User: This site on a DDE domain-containing protein from Bacillus mixes lysines, glutamates and aromatic rings, so a binder must accommodate both charges and some greasy surface. How does a nanobody manage that? Numbering runs sequentially along each chain.

Target: MWKKKYKFAHHTWHLDETYIKVKGKWCYLYRAIDSDGHTLDIQLRKKRNHQAAYAFMRRLVKRFEEPAVLITDQAPALLCAFKKLKKNGFYTNTKHCTVKYLNNLSNYSA

Starting nanobody: QVQLQESGGGLVQPGGSLRLSCAASGTTVSETKMGWYRQAPGKERELVASITSRGSTYYAESVEGRFTISRDNVKNTLYLQMNSLKPEDTAMYYCRDFWTDSWGQGTQVTVSS

A model of the two together, with the target as the first chain:
């Protein structure tokens, strides 16, 4: 059980925000994967906002060692949340990179 | 019930050294992210150094190469070794447990010429 607290993940994480349809309603899916393709966490939300992104990213570093590199799409909620987390002492050694191609990271299987 | 108690501050000449200690109870220093902050009079509190549960360290640019964060798991204590001290290092130094957002009461470091 402590495995959830001390889970191992690759040093590079990919975070994205995807708009998907669930049971007839459109939702925002926040998803984190490492460079080996392992899913770190997934969160489904009705609305996109930086508080949801903040909580998601903070929960990640509670369960996993902070990454060396964080790769996100250009989602404003993720960008805003990352800046606030760094100000509060999280992701302090983490290099942030943004890419357009991450907008299509919807091919993982649940 | 996390309690953090800093010690080891004092008056020291420029170029001198000090070792700060943060004794912890109600948390295990090796199982959380710990750090040192400092606050000079009239300034905002700033992160000086941190260490993750897995041992990864961070240092502010102003102290890199001069300060070393470490921990003793037997004594459940966090340390900050401060070498080559400068007058601008004068501040109240605080220990923090990031996961519980717990803070100590601080220890004063004064570097005077």
């Amino acid at each position: 059980m402590w495995k959830k607290k001390y889970k191992f993940a690759h040093h590079t994480w990919h975070l994205d925000e995807t708009y998907i349809k669930v049971k007839g309603k459109w939702c925002y899916l926040y998803r984190a994967i490492d460079s080996d393709g392992h899913t770190l966490d997934i969160q489904l939300r009705k609305k996109r906002n930086h508080q949801a992104a903040y909580a998601f990213m903070r929960r990640l570093v509670k369960r996993f060692e902070e990454p060396a590199v964080l790769i996100t799409d250009q989602a404003p909620a993720l960008l805003c949340a990352f800046k606030k987390l760094k100000k509060n002492g999280f992701y302090t050694n983490t290099k942030h990179c943004t890419v357009k191609y991450l907008n299509n990271l919807s091919n993982y299987s649940a | 019930q996390v309690q953090l108690q800093e010690s080891g501050g004092g008056l020291v000449q420029p170029g001198g050294s000090l070792r700060l200690s943060c004794a912890a109870s109600g948390t295990t220093v090796s199982e959380t992210k710990m750090g040192w902050y400092r606050q000079a009079p009239g300034k905002e509190r700033e992160l000086v150094a941190s260490i993750t549960s897995r041992g990864s360290t961070y240092y502010a640019e102003s102290v890199e190469g001069r300060f070393t964060i470490s921990r003793d798991n037997v004594k459940n204590t966090l340390y900050l070794q401060m070498n080559s001290l400068k007058p601008e290092d004068t501040a109240m130094y605080y220990c923090r447990d990031f996961w519980t957002d717990s803070w100590g009461q601080g220890t004063q470091v004064t570097v005077s010429s």

Reply: Initially, the binder's CDR1 and CDR2 loops form salt bridges with the target's Glu66 and Glu65, while CDR3 lays aromatic rings against its Lys62, Gly89 and Phe90. All structures and binding effects here are computed, and would need experiments to confirm them.

User: The first round tries T52R in CDR2. What happens?

Reply: It is predicted to diminish binding. The binder's Thr52 touches and hydrogen-bonds to the target's Glu65, whereas the arginine variant has no reliable pose. The charge looks suitable, so length may be the problem.

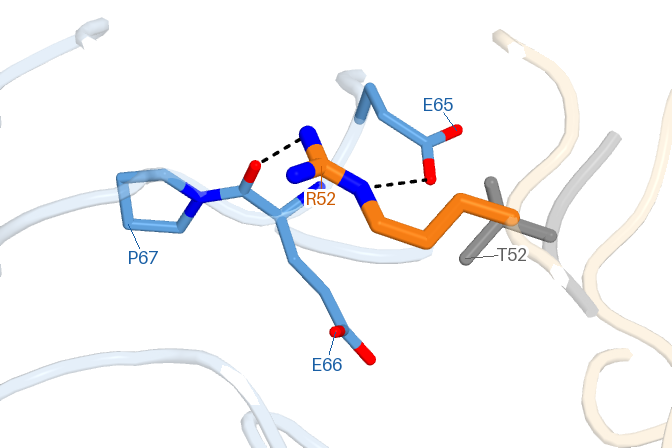
T52R near the target's Glu65 and Glu66, with the old side chain gray, the new one orange and target residues blue. Each close-up shows one of several predicted models, with close polar atoms joined by dashes; a bond that most other predictions lack is treated as absent in the text.

User: And W99F in CDR3?

Reply: This replacement is predicted to boost binding and becomes the parent, the design that later edits build on. Trp99 leans on the target's Lys62, while Phe99 meets its Lys5 and Tyr6 and makes a backbone hydrogen bond to Lys62. The smaller ring may seat more easily.

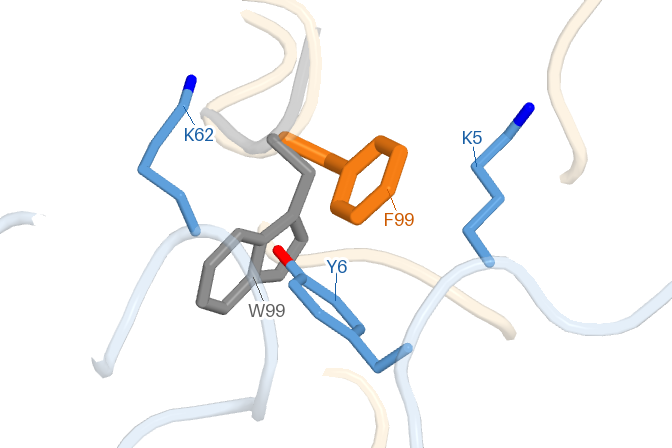
W99F with the target's Lys5, Tyr6 and Lys62, the old binder overlaid on the new pose.

User: What about K33D, T57R and F98L together?

Reply: They are predicted to destabilize the complex greatly, leaving no trustworthy pose. In the parent, Thr57's backbone bonds to the target's Asn93, Phe98 covers its Gly89 and Phe90, and CDR1's Lys33 pairs with its Glu66. Aspartate could repel that glutamate, though no edit is isolated.

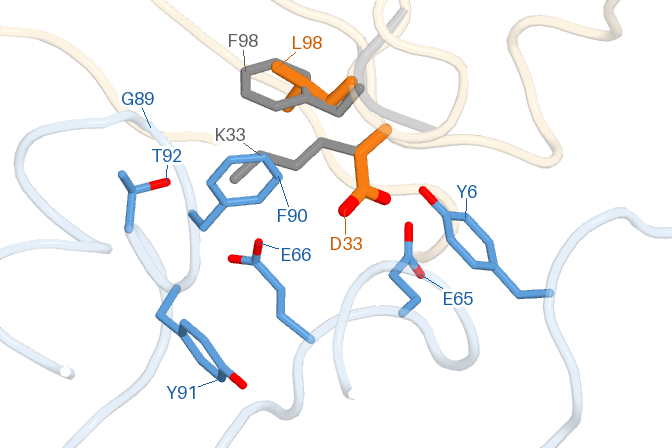
K33D and F98L overlaid on the earlier pose, near the target's Glu66, Gly89 and Phe90.

User: How do T52R, Y58T and F99K fare?

Reply: The trio is predicted to diminish binding sharply, with no clear placement. The parent's Thr52 and Tyr58 rest against the target's Glu66 and Thr92, respectively. Lysine at binder position 99 might also be repelled by the target's Lys5 and Lys62.

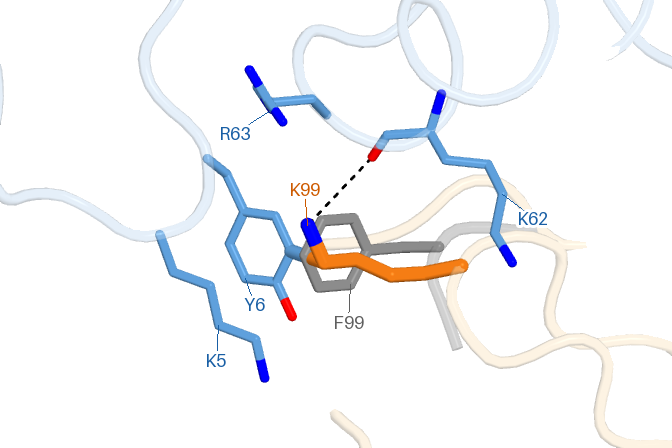
F99K beside the target's Lys5, Tyr6 and Lys62.

User: And T52Y, S53H and F99L?

Reply: These are predicted to destabilize the complex severely, and the new contacts cannot be read. The binder's small Thr52 and Ser53 lie against the target's Glu66 and Glu65, where rings may not fit, while position 99 loses its ring.

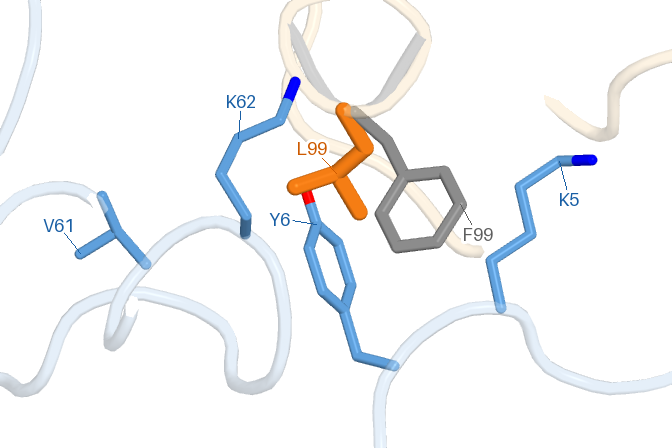
F99L overlaid on the earlier pose, with the target's Lys5, Tyr6 and Lys62.

User: What does R54L do in CDR2?

Reply: On this parent, it is predicted to diminish binding. Arg54 hydrogen-bonds to the backbone of the target's Ala9 and Glu66 and touches its His11. Leucine's side chain cannot make those bonds, and it settles against Glu65 as the pose shifts.

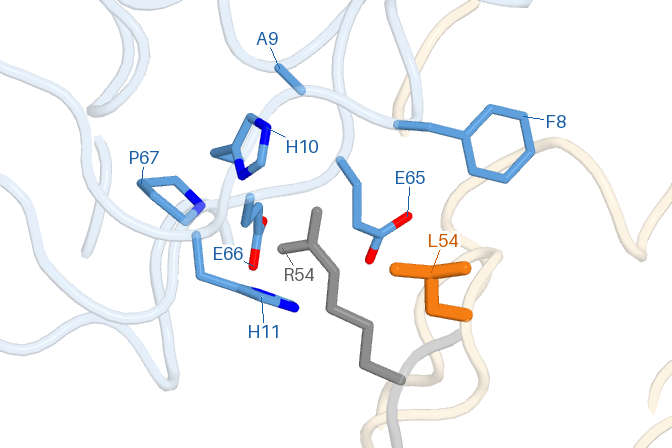
R54L among the target's Ala9, His11, Glu65 and Glu66.

User: What about S53D with F99I?

Reply: The pair is predicted to destabilize the complex strongly, with no dependable pose. The binder's Ser53 hydrogen-bonds to the target's Glu65, which aspartate may repel. Losing Phe99's ring beside the target's Tyr6 could also contribute.

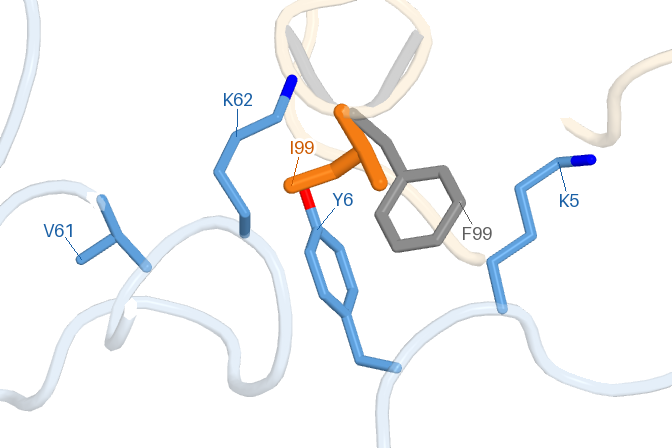
F99I overlaid on the earlier pose, near the target's Lys5, Tyr6 and Lys62.

User: And S50H, R96H and F98L?

Reply: Together they are predicted to diminish binding greatly. The parent's Ser50 grazes the target's Thr92, Arg96 sits near its Arg58, and Phe98 covers its Gly89 and Phe90. The variant's pose is unresolved, so the cause stays unclear.

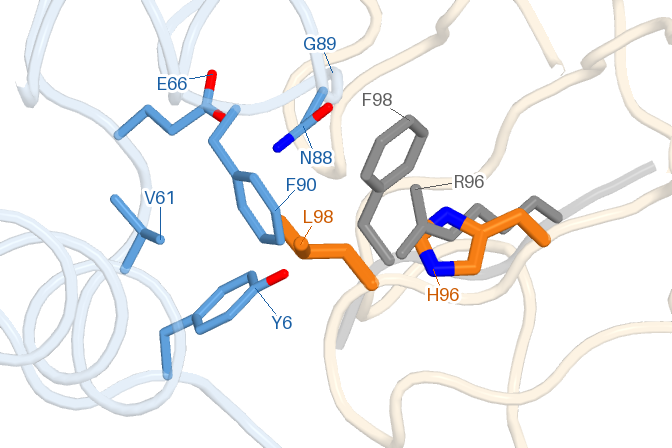
F98L and R96H near the target's Asn88, Gly89 and Phe90.

User: How about G26S, S56R and R96P?

Reply: This set is predicted to destabilize the complex heavily, again without a credible pose. The binder's Gly26 has no lasting contact, but Ser56 hydrogen-bonds to the target's Asn93. Arginine may crowd that spot, and proline may distort the base of CDR3.

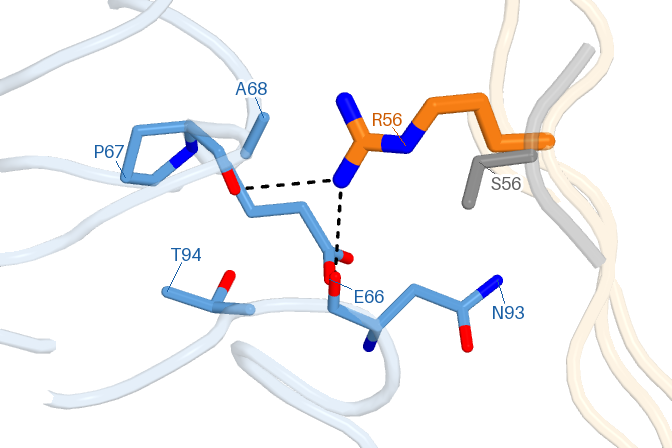
S56R with the target's Glu66, Asn93 and Thr94.

User: What does R96V do alone?

Reply: It is predicted to diminish binding sharply, and no pose holds. Removing a positive charge near the target's Arg58 might seem helpful, so that contact does not explain the result. The binder's Arg96 may support CDR3's shape, or reach the target's Asn88 backbone as it does in the starting design.

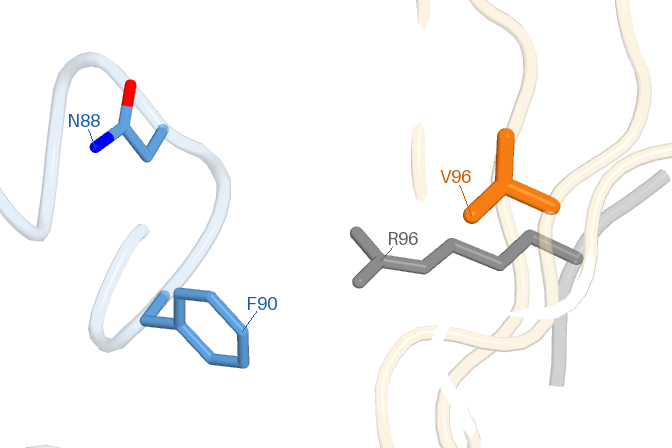
R96V near the target's Asn88 and Phe90.

User: And Y58L in CDR2?

Reply: That is predicted to destabilize the complex greatly. The binder's Tyr58 lies against the target's Thr92, while the leucine variant cannot be placed reliably. A branched side chain may fit poorly where a flat ring lies.

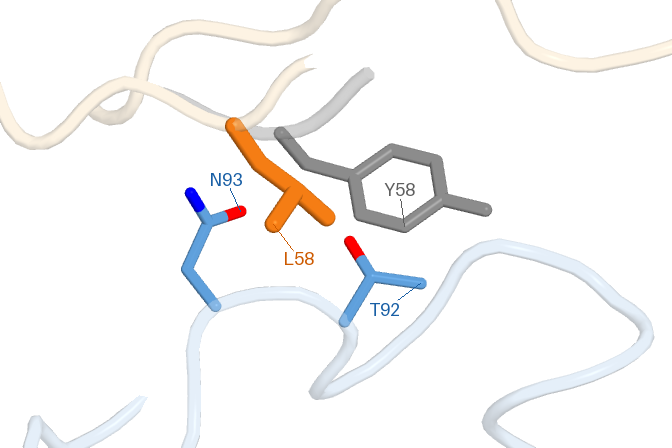
Y58L beside the target's Thr92 and Asn93.

User: What about S53M, Y58G and F98I?

Reply: They are predicted to boost binding, giving a new parent with a shifted pose. Met53 trades serine's hydrogen bonds to the target's Glu65 for light contact with Val61, Lys62, Phe64 and Glu65. Gly58 only brushes the target's Asn93, Ile98 still covers its Gly89 and Phe90, and the binder's Phe99 now reaches Phe90 too. The target's Arg58 loses both its repulsive neighbor Arg96 and its salt bridge to the binder's Asp101. Better nonpolar packing may explain the gain, but no single edit can be credited.

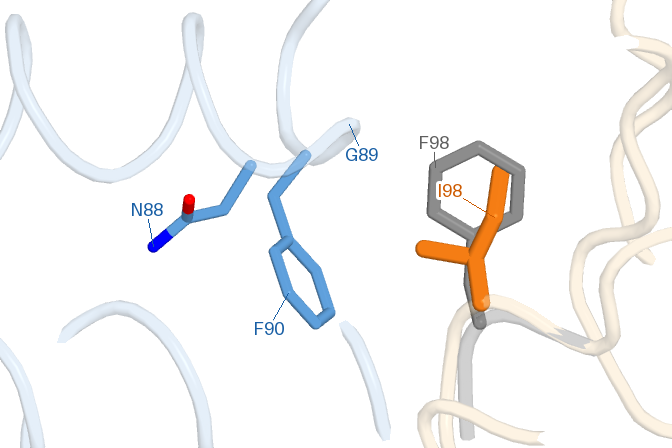
F98I with the target's Gly89 and Phe90, the old binder overlaid on the new pose.

User: How does E31Y fare in CDR1?

Reply: It is predicted to leave binding about the same, so the parent stays. Glu31 forms a salt bridge with the target's Lys5, and tyrosine finds no stable contact. That bridge apparently contributes little.

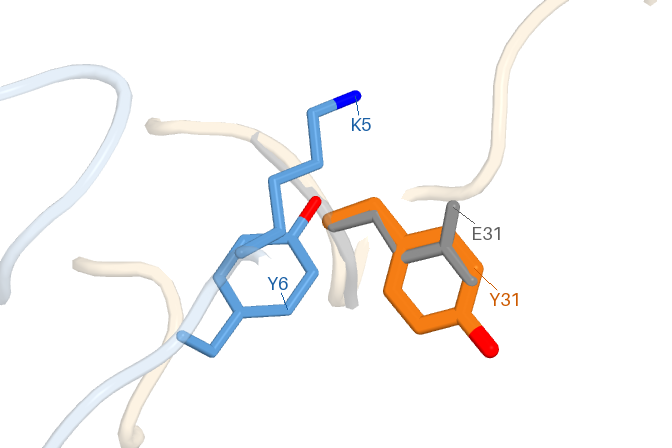
E31Y near the target's Lys5 and Tyr6.

User: And E31I, M53V and G58Y?

Reply: The complex is predicted to be about as stable as before, and none is kept. The pose shifts and the binder's Ile31 lacks the salt bridge, but Val53 meets the target's Lys5 and Tyr58 rests on its Thr92 and Asn93. Losses and gains may cancel.

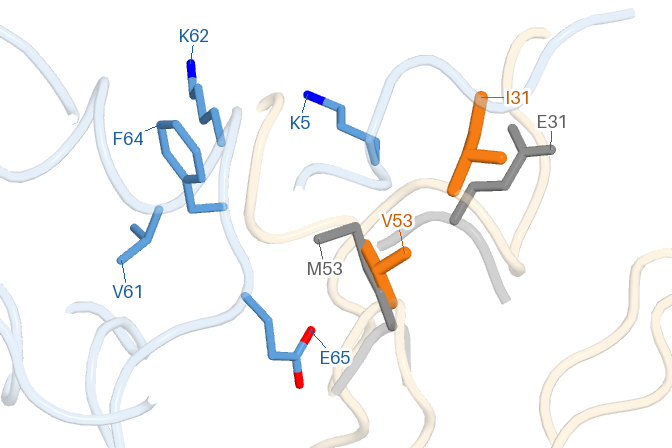
M53V and E31I with the target's Lys5, Lys62 and Glu65.

User: What about T28I with R54L?

Reply: This pair is predicted to stabilize the complex and becomes the parent. Binder position 28 makes no steady contact before or after. Leu54 keeps arginine's contact and backbone hydrogen bond with the target's Glu65, and adds nonpolar contact with its Phe8. Unlike in the earlier R54L round, Arg54 has no bonds to the target's Ala9 and Glu66 to lose. That may explain the reversal, although T28I could contribute.

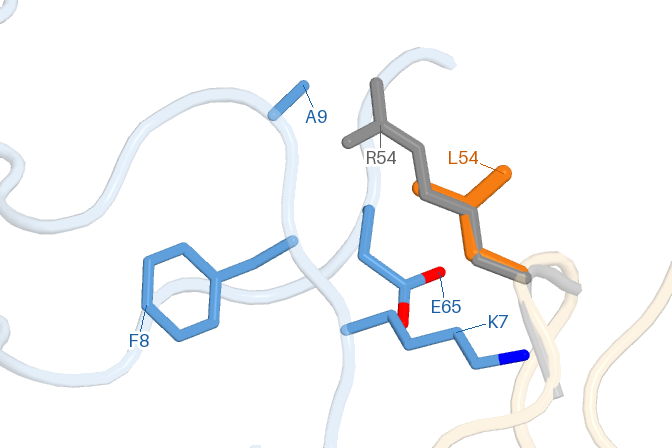
R54L with the target's Phe8 and Glu65, the old binder overlaid on the new pose.

User: And L54R with G58K?

Reply: They are predicted to diminish binding greatly, with no settled pose. The binder gives up the leucine lying against the target's Phe8. Its Gly58 also skims the target's Lys3 and Lys4, which could repel a new lysine.

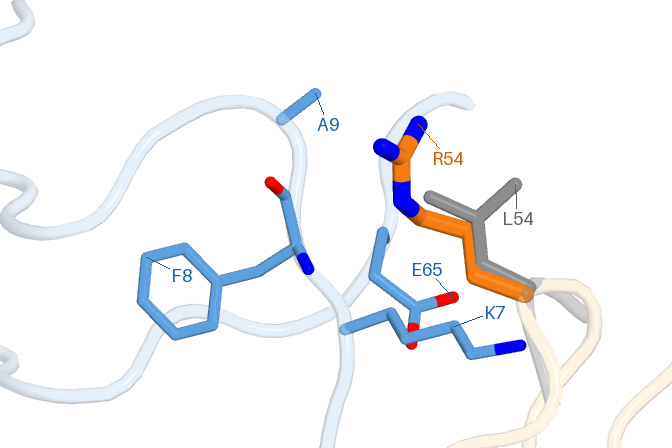
L54R overlaid on the earlier pose, near the target's Phe8 and Glu65.

User: How do T52R, R96S and F99I fare?

Reply: These are predicted to destabilize the complex severely, leaving the pose uncertain. In this parent, Thr52 bonds to the target's Glu65, Arg96 to its Asn88 backbone, and Phe99 touches its Lys62 and Phe90. Any of the three changes could matter.

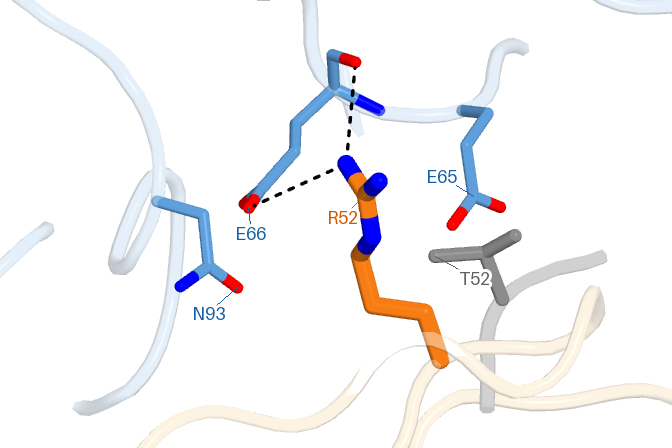
T52R beside the target's Glu65 and Glu66.

User: What about L54R with I98E?

Reply: The combination is predicted to diminish binding sharply, and no convincing pose emerges. The parent's Leu54 meets the target's Phe8, and Ile98 its Gly89 and Phe90. Charged side chains probably suit these nonpolar contacts poorly.

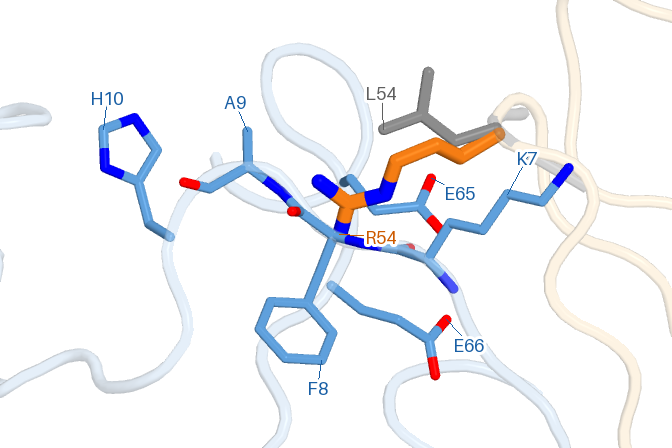
L54R overlaid on the earlier pose, with the target's Phe8, Ala9 and Glu65.

User: Which design is best overall?

Reply: The one carrying T28I, S53M, R54L, Y58G, F98I and W99F. It is predicted to boost binding greatly over the start, with moderate confidence in the interface.

Final nanobody: QVQLQESGGGLVQPGGSLRLSCAASGTIVSETKMGWYRQAPGKERELVASITMLGSTGYAESVEGRFTISRDNVKNTLYLQMNSLKPEDTAMYYCRDIFTDSWGQGTQVTVSS

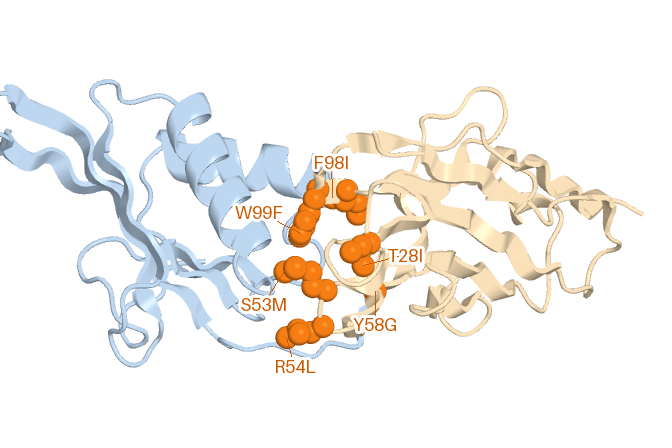
The final complex, with the target pale blue, the binder pale orange and side chains that differ from the start as orange spheres.

User: So what does this target want from a binder?

Reply: The predictions favor polar anchors flanked by nonpolar contacts. The binder's Lys33 supplies a positive charge for the target's Glu66, small Thr52 hydrogen-bonds to its Glu65, and long Arg96 reaches its Asn88 backbone. Hydrophobic Ile98 and aromatic Phe99 cover the target's Phe90, and in this pose Leu54 suits its Phe8. The binder's Thr57, Tyr59 and Glu61 also pair backbone to backbone with the target's Lys5, Lys3 and Met1.

In the binder, the predictions argue against arginine at 52, valine at 96 and leucine at 58, each tested alone. Less certainly, since the edits come in groups, they disfavor an acid at 33 or 98, lysine at 58 and losing the ring at 99.